# Fitting a minibinder to a CYTH domain protein

The binder in this run covered a mixed surface on a CYTH domain-containing protein from the Parcubacteria group. Strands and a neighbouring helix brought tryptophan, valine and leucine side chains together into a hydrophobic patch, with a histidine, a glutamate and several arginines around it.

Target sequence: MAIVEVESKFLLSPEQHHTLLSRVRGGTLTSFSDTYYDKRNYVLTSRNWWLRRRGGAWELKVGHSGPKETSTVYEEVTGERAIARLLNISLDGGRFEQELRAEGYNSLVELITHRRTYTAGDFNITTDSVSADCGAFSYEICEIELLVPEGERDRAQARIAAYARELGFTPAPVRGKLIEYLWRHRKPHFDLLVERGVIDPVLS

Starting binder, 83 residues: MKELTPEEMEEELEKYFGPLLDKYIPKDIKRPGENAVIVMVLRFLKELRRIFEEKGISKENVEELIDMAVDRIFEAVDAYKKR

Modelled complex:
């Protein structure tokens, strides 16, 4: 039985943010930096694979095919050996980051996130304040997510949508923080991903 | 948390690897696409990790067991791709 993450993203008005805060209490504040990697020809992102380093730990997200209206599903890989095998990188005595760079992978961007995390029943709810490029990029985003067995994905999406409606959130396509960064600051890369079918350009 | 000897780790891996592989990568699938194979392998490894964690095996030994499993499953995938 595989557990998958099902999530939906929301942009909140100040009123919607106040509504969220009135329904949830507390909220752990965490801050972290994510550095994303790809090759110059975008071999990973163009196939809907997303490689990042957070605090010395590596993660590869392997995206499932086909765009979804407001939710996406990814398989997460956190072991350097598994990631290296997927990327066809030899770990013969070199550190993973050194071998990665030797194969032509470089940083795309470093995103700095200040996150507040709330829970409500099975829901995990986050509000992120994201920055990059010394403050030239900033983005505020809310996510509601559930962890469910893979066979329950559609039901999880419906549950998230119903809960968002109870909170008065607006159903609309919302870009994740990295995709929004690409759209604003690396448009040729964004356009390539649209051409390859990785990103849906429509915001409805 | 349990600490395992190398021999015990090999025994634990052998106990679960084959039966779980049969469940996640059915033998009757003909010509699966590369992406489908990758997803099946990743789900197999995730479940294997969960099993070892539920048995109370130490974090260090779980990582070693998963590395052993990774080597085995990706060698098989590489052989399959060369057909």
């Amino acid at each position: 039985m595989a557990i998958v993450e099902v999530e939906s993203k929301f942009l909140l008005s100040p009123e919607q943010h106040h509504t969220l805060l009135s329904r949830v209490r507390g909220g752990t504040l965490t801050s972290f930096s994510d550095t994303y990697y790809d090759k110059r020809n975008y071999v990973l992102t163009s196939r809907n694979w997303w490689l990042r380093r957070r605090g010395g730990a590596w993660e590869l997200k392997v995206g499932h095919s086909g765009p979804k209206e407001t939710s996406t599903v990814y398989e997460e890989v956190t072991g350097e050996r598994a990631i290296a095998r997927l990327l066809n990188i030899s770990l013969d005595g070199g550190r993973f980051e050194q071998e990665l760079r030797a194969e032509g992978y470089n940083s795309l961007v470093e995103l700095i996130t200040h996150r507040r995390t709330y829970t409500a029943g099975d829901f995990n709810i986050t509000t992120d304040s994201v920055s990059a490029d010394c403050g030239a990029f900033s983005y505020e985003i809310c996510e509601i997510e559930l962890l469910v067995p893979e066979g329950e994905r559609d039901r999880a999406q419906a549950r998230i949508a119903a809960y968002a409606r109870e909170l008065g959130f607006t159903p609309a396509p919302v870009r994740g923080k990295l995709i929004e960064y690409l759209w604003r600051h690396r448009k040729p890369h964004f356009d390539l991903l649209v051409e390859r079918g990785v990103i849906d350009p429509v915001l409805s | 948390m349990k600490e395992l000897t190398p021999e015990e780790m090999e025994e634990e891996l052998e106990k679960y690897f084959g039966p779980l592989l049969d469940k996640y990568i059915p033998k009757d699938i003909k010509r699966p696409g590369e992406n489908a194979v990758i997803v099946m392998v990743l789900r197999f490894l995730k479940e294997l990790r969960r099993i070892f964690e539920e048995k109370g095996i130490s974090k260090e030994n779980v990582e070693e067991l998963i590395d052993m499993a990774v080597d085995r499953i990706f060698e098989a995938v590489d052989a399959y791709k060369k057909r």

The binder's second helix laid Ile38, Val39, Leu42 and Arg43 across the patch and strands. Its third helix set Asp67, Val70, Asp71 and Phe74 against the target helix carrying Arg81, Arg85 and Leu86.

All structures and binding outcomes here were computed, not measured. Each trial edited the best design so far, called the template, and was compared with it.

## The arginine-lined helix and its surroundings

Trial 1 changed the binder's glutamate 47 to serine and aspartate 67 to tryptophan. Predicted affinity fell sharply. Position 47 had no stable contact either way, while Trp67 reached the target's Ala82 as well as Arg81. The binder shifted, with its Val70 losing both those residues and its Ile38 leaving the target's Leu86. The bulky ring may have displaced it, though the two edits were not separated.

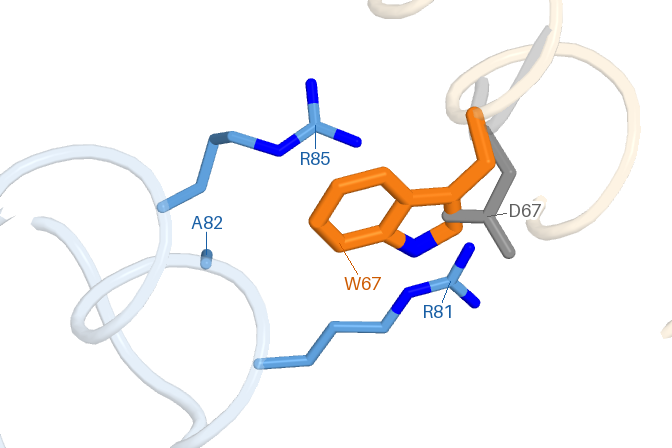
Aspartate 67 to tryptophan near the target's Arg81, Ala82 and Arg85, with the old binder laid onto the new pose, the old side chain gray, the new one orange and target residues blue. These views use one predicted model apiece and draw its polar contacts as dashes; only those that persist from model to model count as bonds in the text.

Trial 2 changed glutamate 34 to phenylalanine, arginine 43 to lysine, aspartate 71 to glutamate and glutamate 75 to aspartate. This variant was predicted to be by far the weaker binder, and it could not be placed reliably on the target. In the template, Arg43 had bonded to the target's His64 and Glu75, and Asp71 to its Arg81 and Arg85. Both replacements kept the charge but altered shape or reach, although no single edit could be blamed.

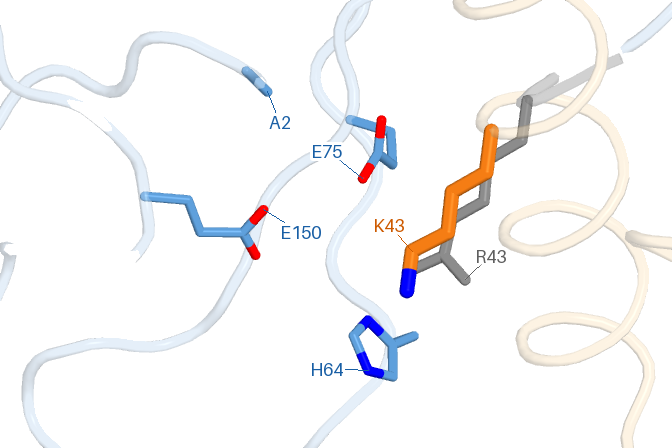
Arginine 43 to lysine, with the target's Ala2, His64, Glu75 and Glu150.

Trial 3 changed aspartate 67 to valine alone. The variant was expected to bind less tightly than the template. Valine still lay against the target's Arg81, but the binder moved, and its Arg43 lost the hydrogen bond to the target's His64. Although Asp67 had formed no salt bridge, its negative charge probably suited this arginine-rich edge.

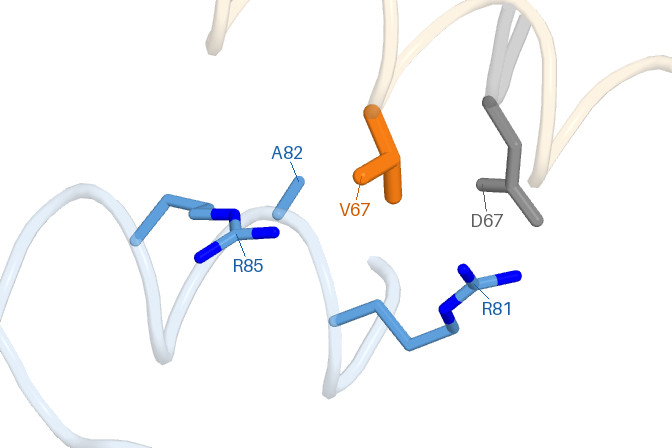
Aspartate 67 to valine, with the target's Arg81, Ala82 and Arg85.

In trial 4, glutamate 47 to tyrosine lowered the modelled affinity. Neither side chain held on to the target, so direct contacts did not explain the drop. Elsewhere, the binder's Val70 left the target's Arg81, while its Asn35 gained hydrogen bonds to the target's Trp49 and the backbones of Arg47 and Gly63.

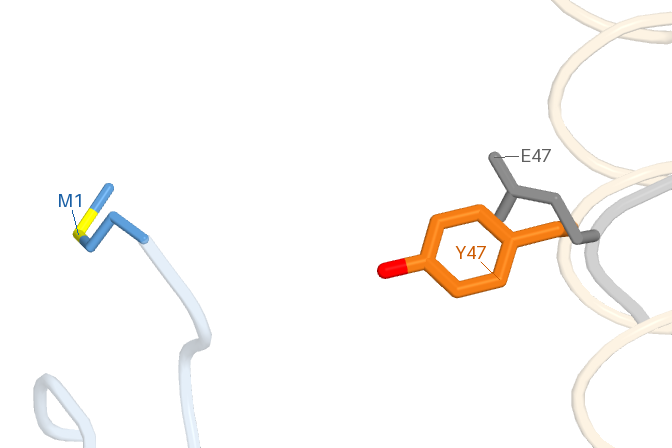
Glutamate 47 to tyrosine, with the target's Met1.

Trial 5 combined glutamate 34 to leucine, glutamate 47 to serine, valine 70 to alanine and aspartate 71 to asparagine. The result was predicted to be neither stronger nor weaker. Positions 34 and 47 stayed clear of the target, Ala70 traded the target's Arg81 and Ala82 for Arg85, and neutral Asn71 gave up both salt bridges. Those bridges were apparently dispensable in this combination, and the starting design remained the template.

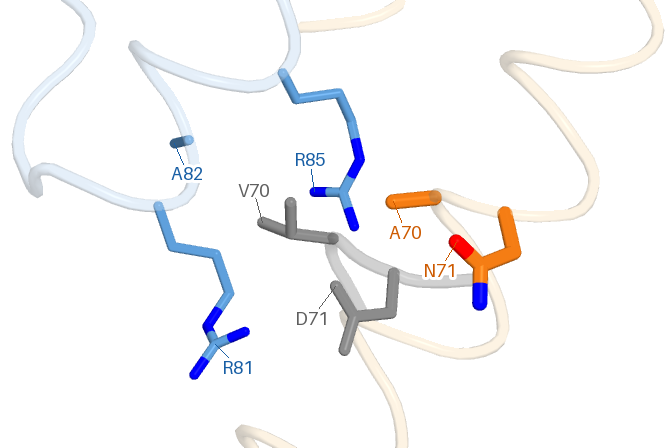
Valine 70 to alanine and aspartate 71 to asparagine, with the target's Arg81, Ala82 and Arg85.

## The hydrophobic patch

Trial 6 changed leucine 42 to isoleucine. The variant was expected to bind more tightly, and it became the template. Isoleucine kept leucine's contacts with the target's Val62, Glu75 and Val77 and added Leu86. The two side chains are the same size, but isoleucine branches nearer the backbone, a shape that seemed to fit the patch better. The binder's Lys46 also gained a salt bridge to the target's Glu75, and its Val70 reached the target's Arg85.

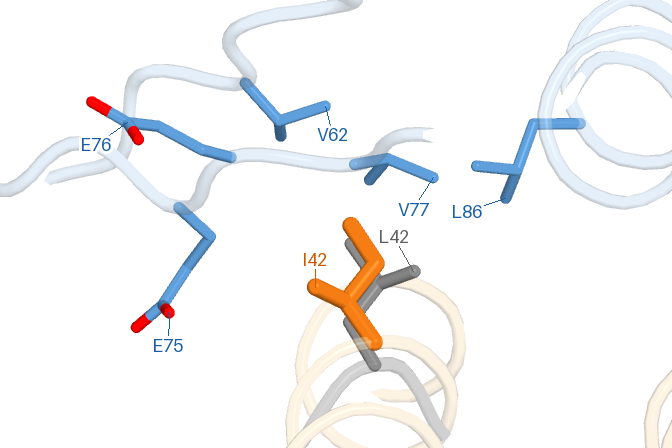
Leucine 42 to isoleucine, with the target's Val62, Glu75, Glu76, Val77 and Leu86.

With isoleucine 38 changed to arginine in trial 7, predicted affinity dropped steeply. Arginine still rested on the target's Trp49 and Leu86, and even added a hydrogen bond to the Leu86 backbone. However, it brought a positive charge onto a greasy surface, close to the target's Arg47. Repulsion and the cost of shedding water likely outweighed the new bond.

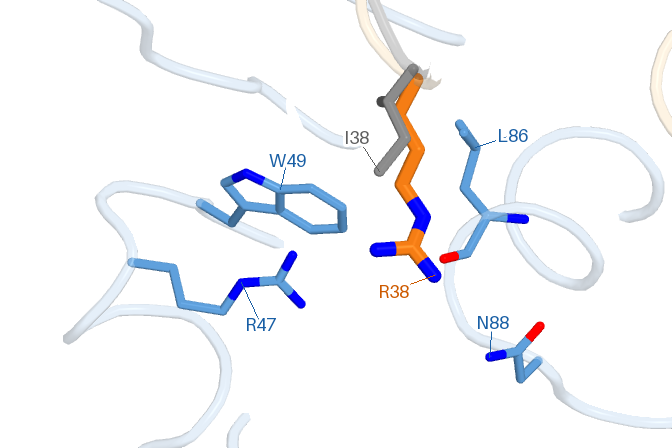
Isoleucine 38 to arginine, with the target's Arg47, Trp49, Leu86 and Asn88.

Trial 8 changed phenylalanine 74 to leucine, giving what was modelled as the weaker binder. The ring had spanned the target's Arg85 and Leu86, whereas leucine reached only Arg85. The binder's Arg43 also lost its bond to the target's His64. Hydrophobic character alone seemed insufficient here without the ring's size.

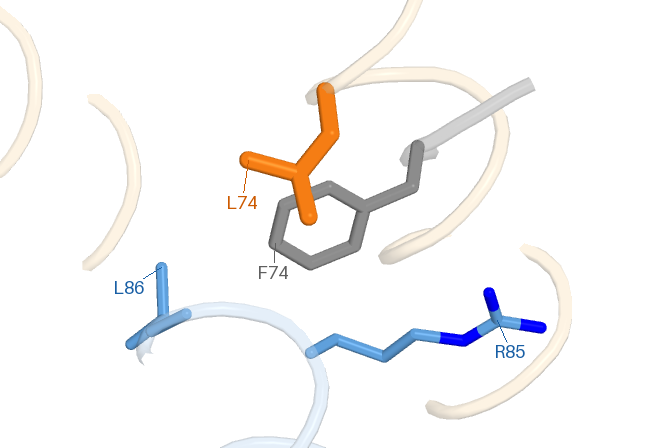
Phenylalanine 74 to leucine, with the target's Arg85 and Leu86.

## The rim of the interface

Trial 9 changed the binder's glutamate 75 to aspartate and arginine 83 to glutamine. The variant was predicted to bind more tightly and took over as the template. The binder's Glu75 had lacked a lasting contact, but the shorter Asp75 formed a salt bridge with the target's Arg85, as did the binder's Asp78. Position 83 stayed off the target, though losing its positive charge may have helped near an arginine-rich surface. Neither edit was tested alone.

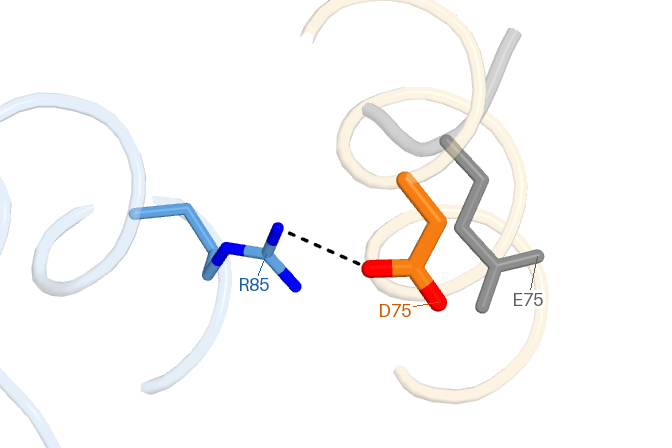
The binder's glutamate 75 to aspartate, with the target's Arg85.

Where trial 10 changed asparagine 35 to leucine and isoleucine 38 to threonine, computed affinity was about preserved, and the template stayed. Position 35 exchanged a hydrogen bond to the target's Arg47 for packing against His64, while the smaller Thr38 kept Trp49 but lost Leu86. The salt bridges from the binder's Lys46, Asp75 and Asp78 also disappeared, so the new packing may have offset several losses.

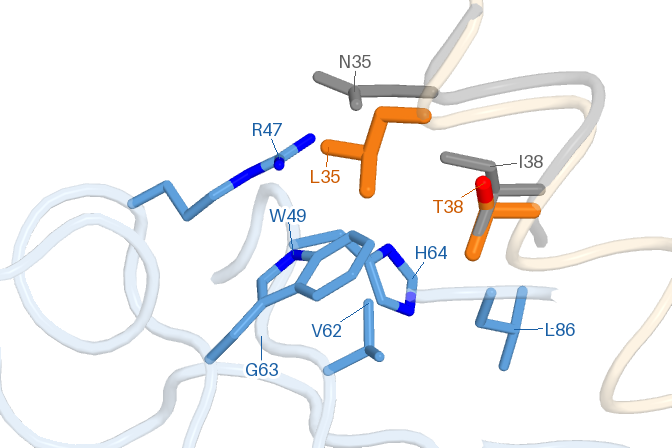
Isoleucine 38 to threonine and asparagine 35 to leucine, with the target's Arg47, Trp49, Val62, Gly63, His64 and Leu86.

Trial 11 changed alanine 76 to valine, and this variant was predicted to be the weaker binder. Neither residue made a persistent target contact, yet the binder's Ile42 lost the target's Leu86, and its Val70 and Asp71 stopped packing against Arg81. Valine is bulkier and less comfortable in a helix, so it may have disturbed the binder's own packing.

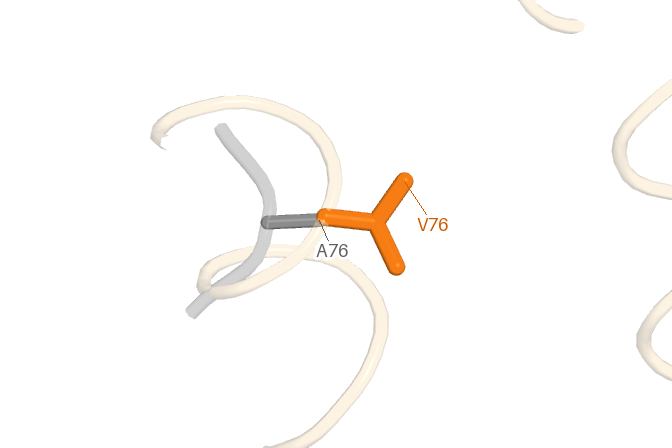
Alanine 76 to valine, with the old binder laid onto the new pose and no target residue close enough to draw.

## Along the binder's second helix

Trial 12 changed arginine 43 to tyrosine and phenylalanine 74 to aspartate. The variant was expected to bind far less tightly, and no dependable pose emerged. Tyrosine could not replace the salt bridge to the target's Glu75, and aspartate put a small, charged group where a ring had covered the target's Leu86. Either edit, or both, could have caused the loss.

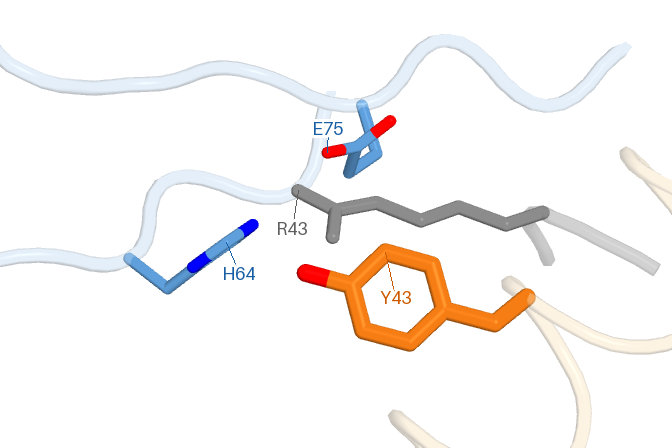
Arginine 43 to tyrosine, with the target's His64 and Glu75.

Trial 13 changed the binder's glycine 33 to serine and valine 62 to threonine, and modelled affinity held about level. The first sat in the loop before the second helix, the other in the third helix. Neither engaged the target before or after, which probably explained the tolerance. The template was kept.

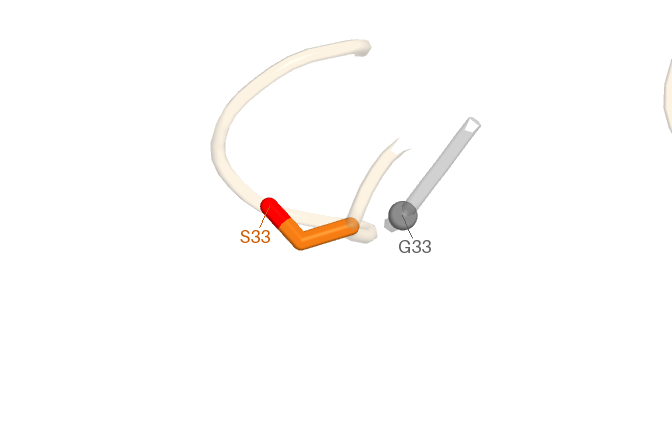
Glycine 33 to serine, with no target residue close enough to draw.

Trial 14 combined isoleucine 42 to leucine, arginine 43 to serine, aspartate 67 to asparagine and valine 70 to isoleucine. It was predicted to be much the weaker binder. Leu42 gave up the target's Leu86, Ser43 lost His64 and only grazed Glu75, and the binder's Lys46 lost its salt bridge too. Asn67 stayed against the target's Arg81 without a charge, while Ile70 left it. The losses were spread too widely to assign to one edit.

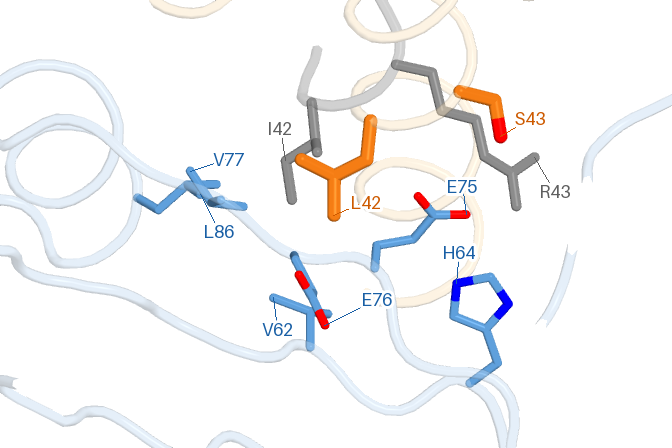
Isoleucine 42 to leucine and arginine 43 to serine, with the target's Val62, His64, Glu75, Glu76, Val77 and Leu86.

Trial 15 changed proline 32 to tyrosine, asparagine 35 to leucine, isoleucine 38 to threonine and valine 41 to isoleucine. The variant was expected to bind more tightly and became the template. Leu35 gave up its bond to the target's Arg47 and now lay against both Trp49 and His64, while Thr38 kept only Trp49. The binder's Asp75 and Asp78 again lost their salt bridges.

The edits at 35 and 38 had made no net difference in trial 10, so adding Tyr32 and Ile41 tipped the balance. Neither had a steady target contact, but one or both may have helped seat the helix.

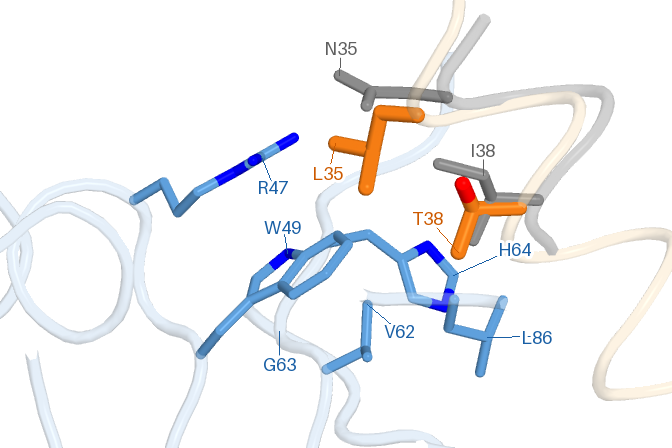
Isoleucine 38 to threonine and asparagine 35 to leucine, with the target's Arg47, Trp49, Val62, Gly63, His64 and Leu86.

## What this surface wants

The best design carried the edits from trials 6, 9 and 15. It had a confidently modelled interface and was predicted to bind far better than the start.

Final sequence: MKELTPEEMEEELEKYFGPLLDKYIPKDIKRYGELAVTVMIIRFLKELRRIFEEKGISKENVEELIDMAVDRIFDAVDAYKKQ

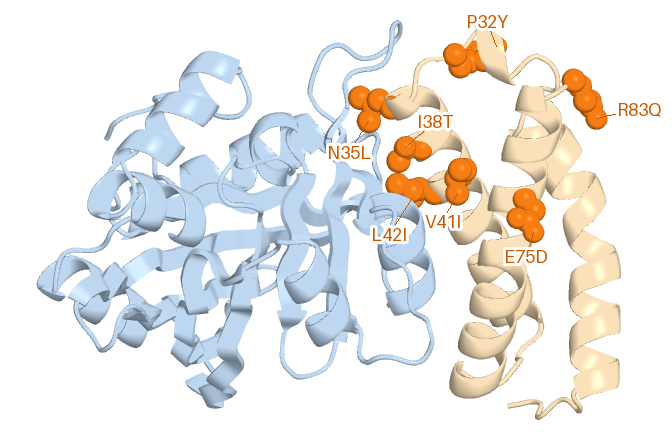
The final complex, with the target pale blue, the binder pale orange and side chains that differ from the start as orange spheres.

The predictions favored well-fitted hydrophobic side chains on the patch: the binder's Ile42 against the target's Val62, Val77 and Leu86, and its Phe74 across Arg85 and Leu86. Over the target's Trp49, they favored an uncharged residue at binder position 38, with Thr38 and Leu35 doing best alongside Tyr32 and Ile41.

Around the patch, they favored complementary charges. The binder's Arg43 and Lys46 paired with the target's Glu75, and every variant that replaced Arg43 fared far worse, though always with other edits. The binder's Asp67, Val70 and Asp71 faced the target's Arg81 and Arg85, with the salt bridges of Asp71 appearing negotiable.

The predictions argued against a positive charge at binder position 38, a smaller residue at 74 and a hydrophobic one at 67, and also against tyrosine at 47 or valine at 76, both outside the contact surface. Extra hydrogen bonds from the binder's Asn35 often appeared in variants predicted to be weaker, so added bonds alone were a poor guide to fit.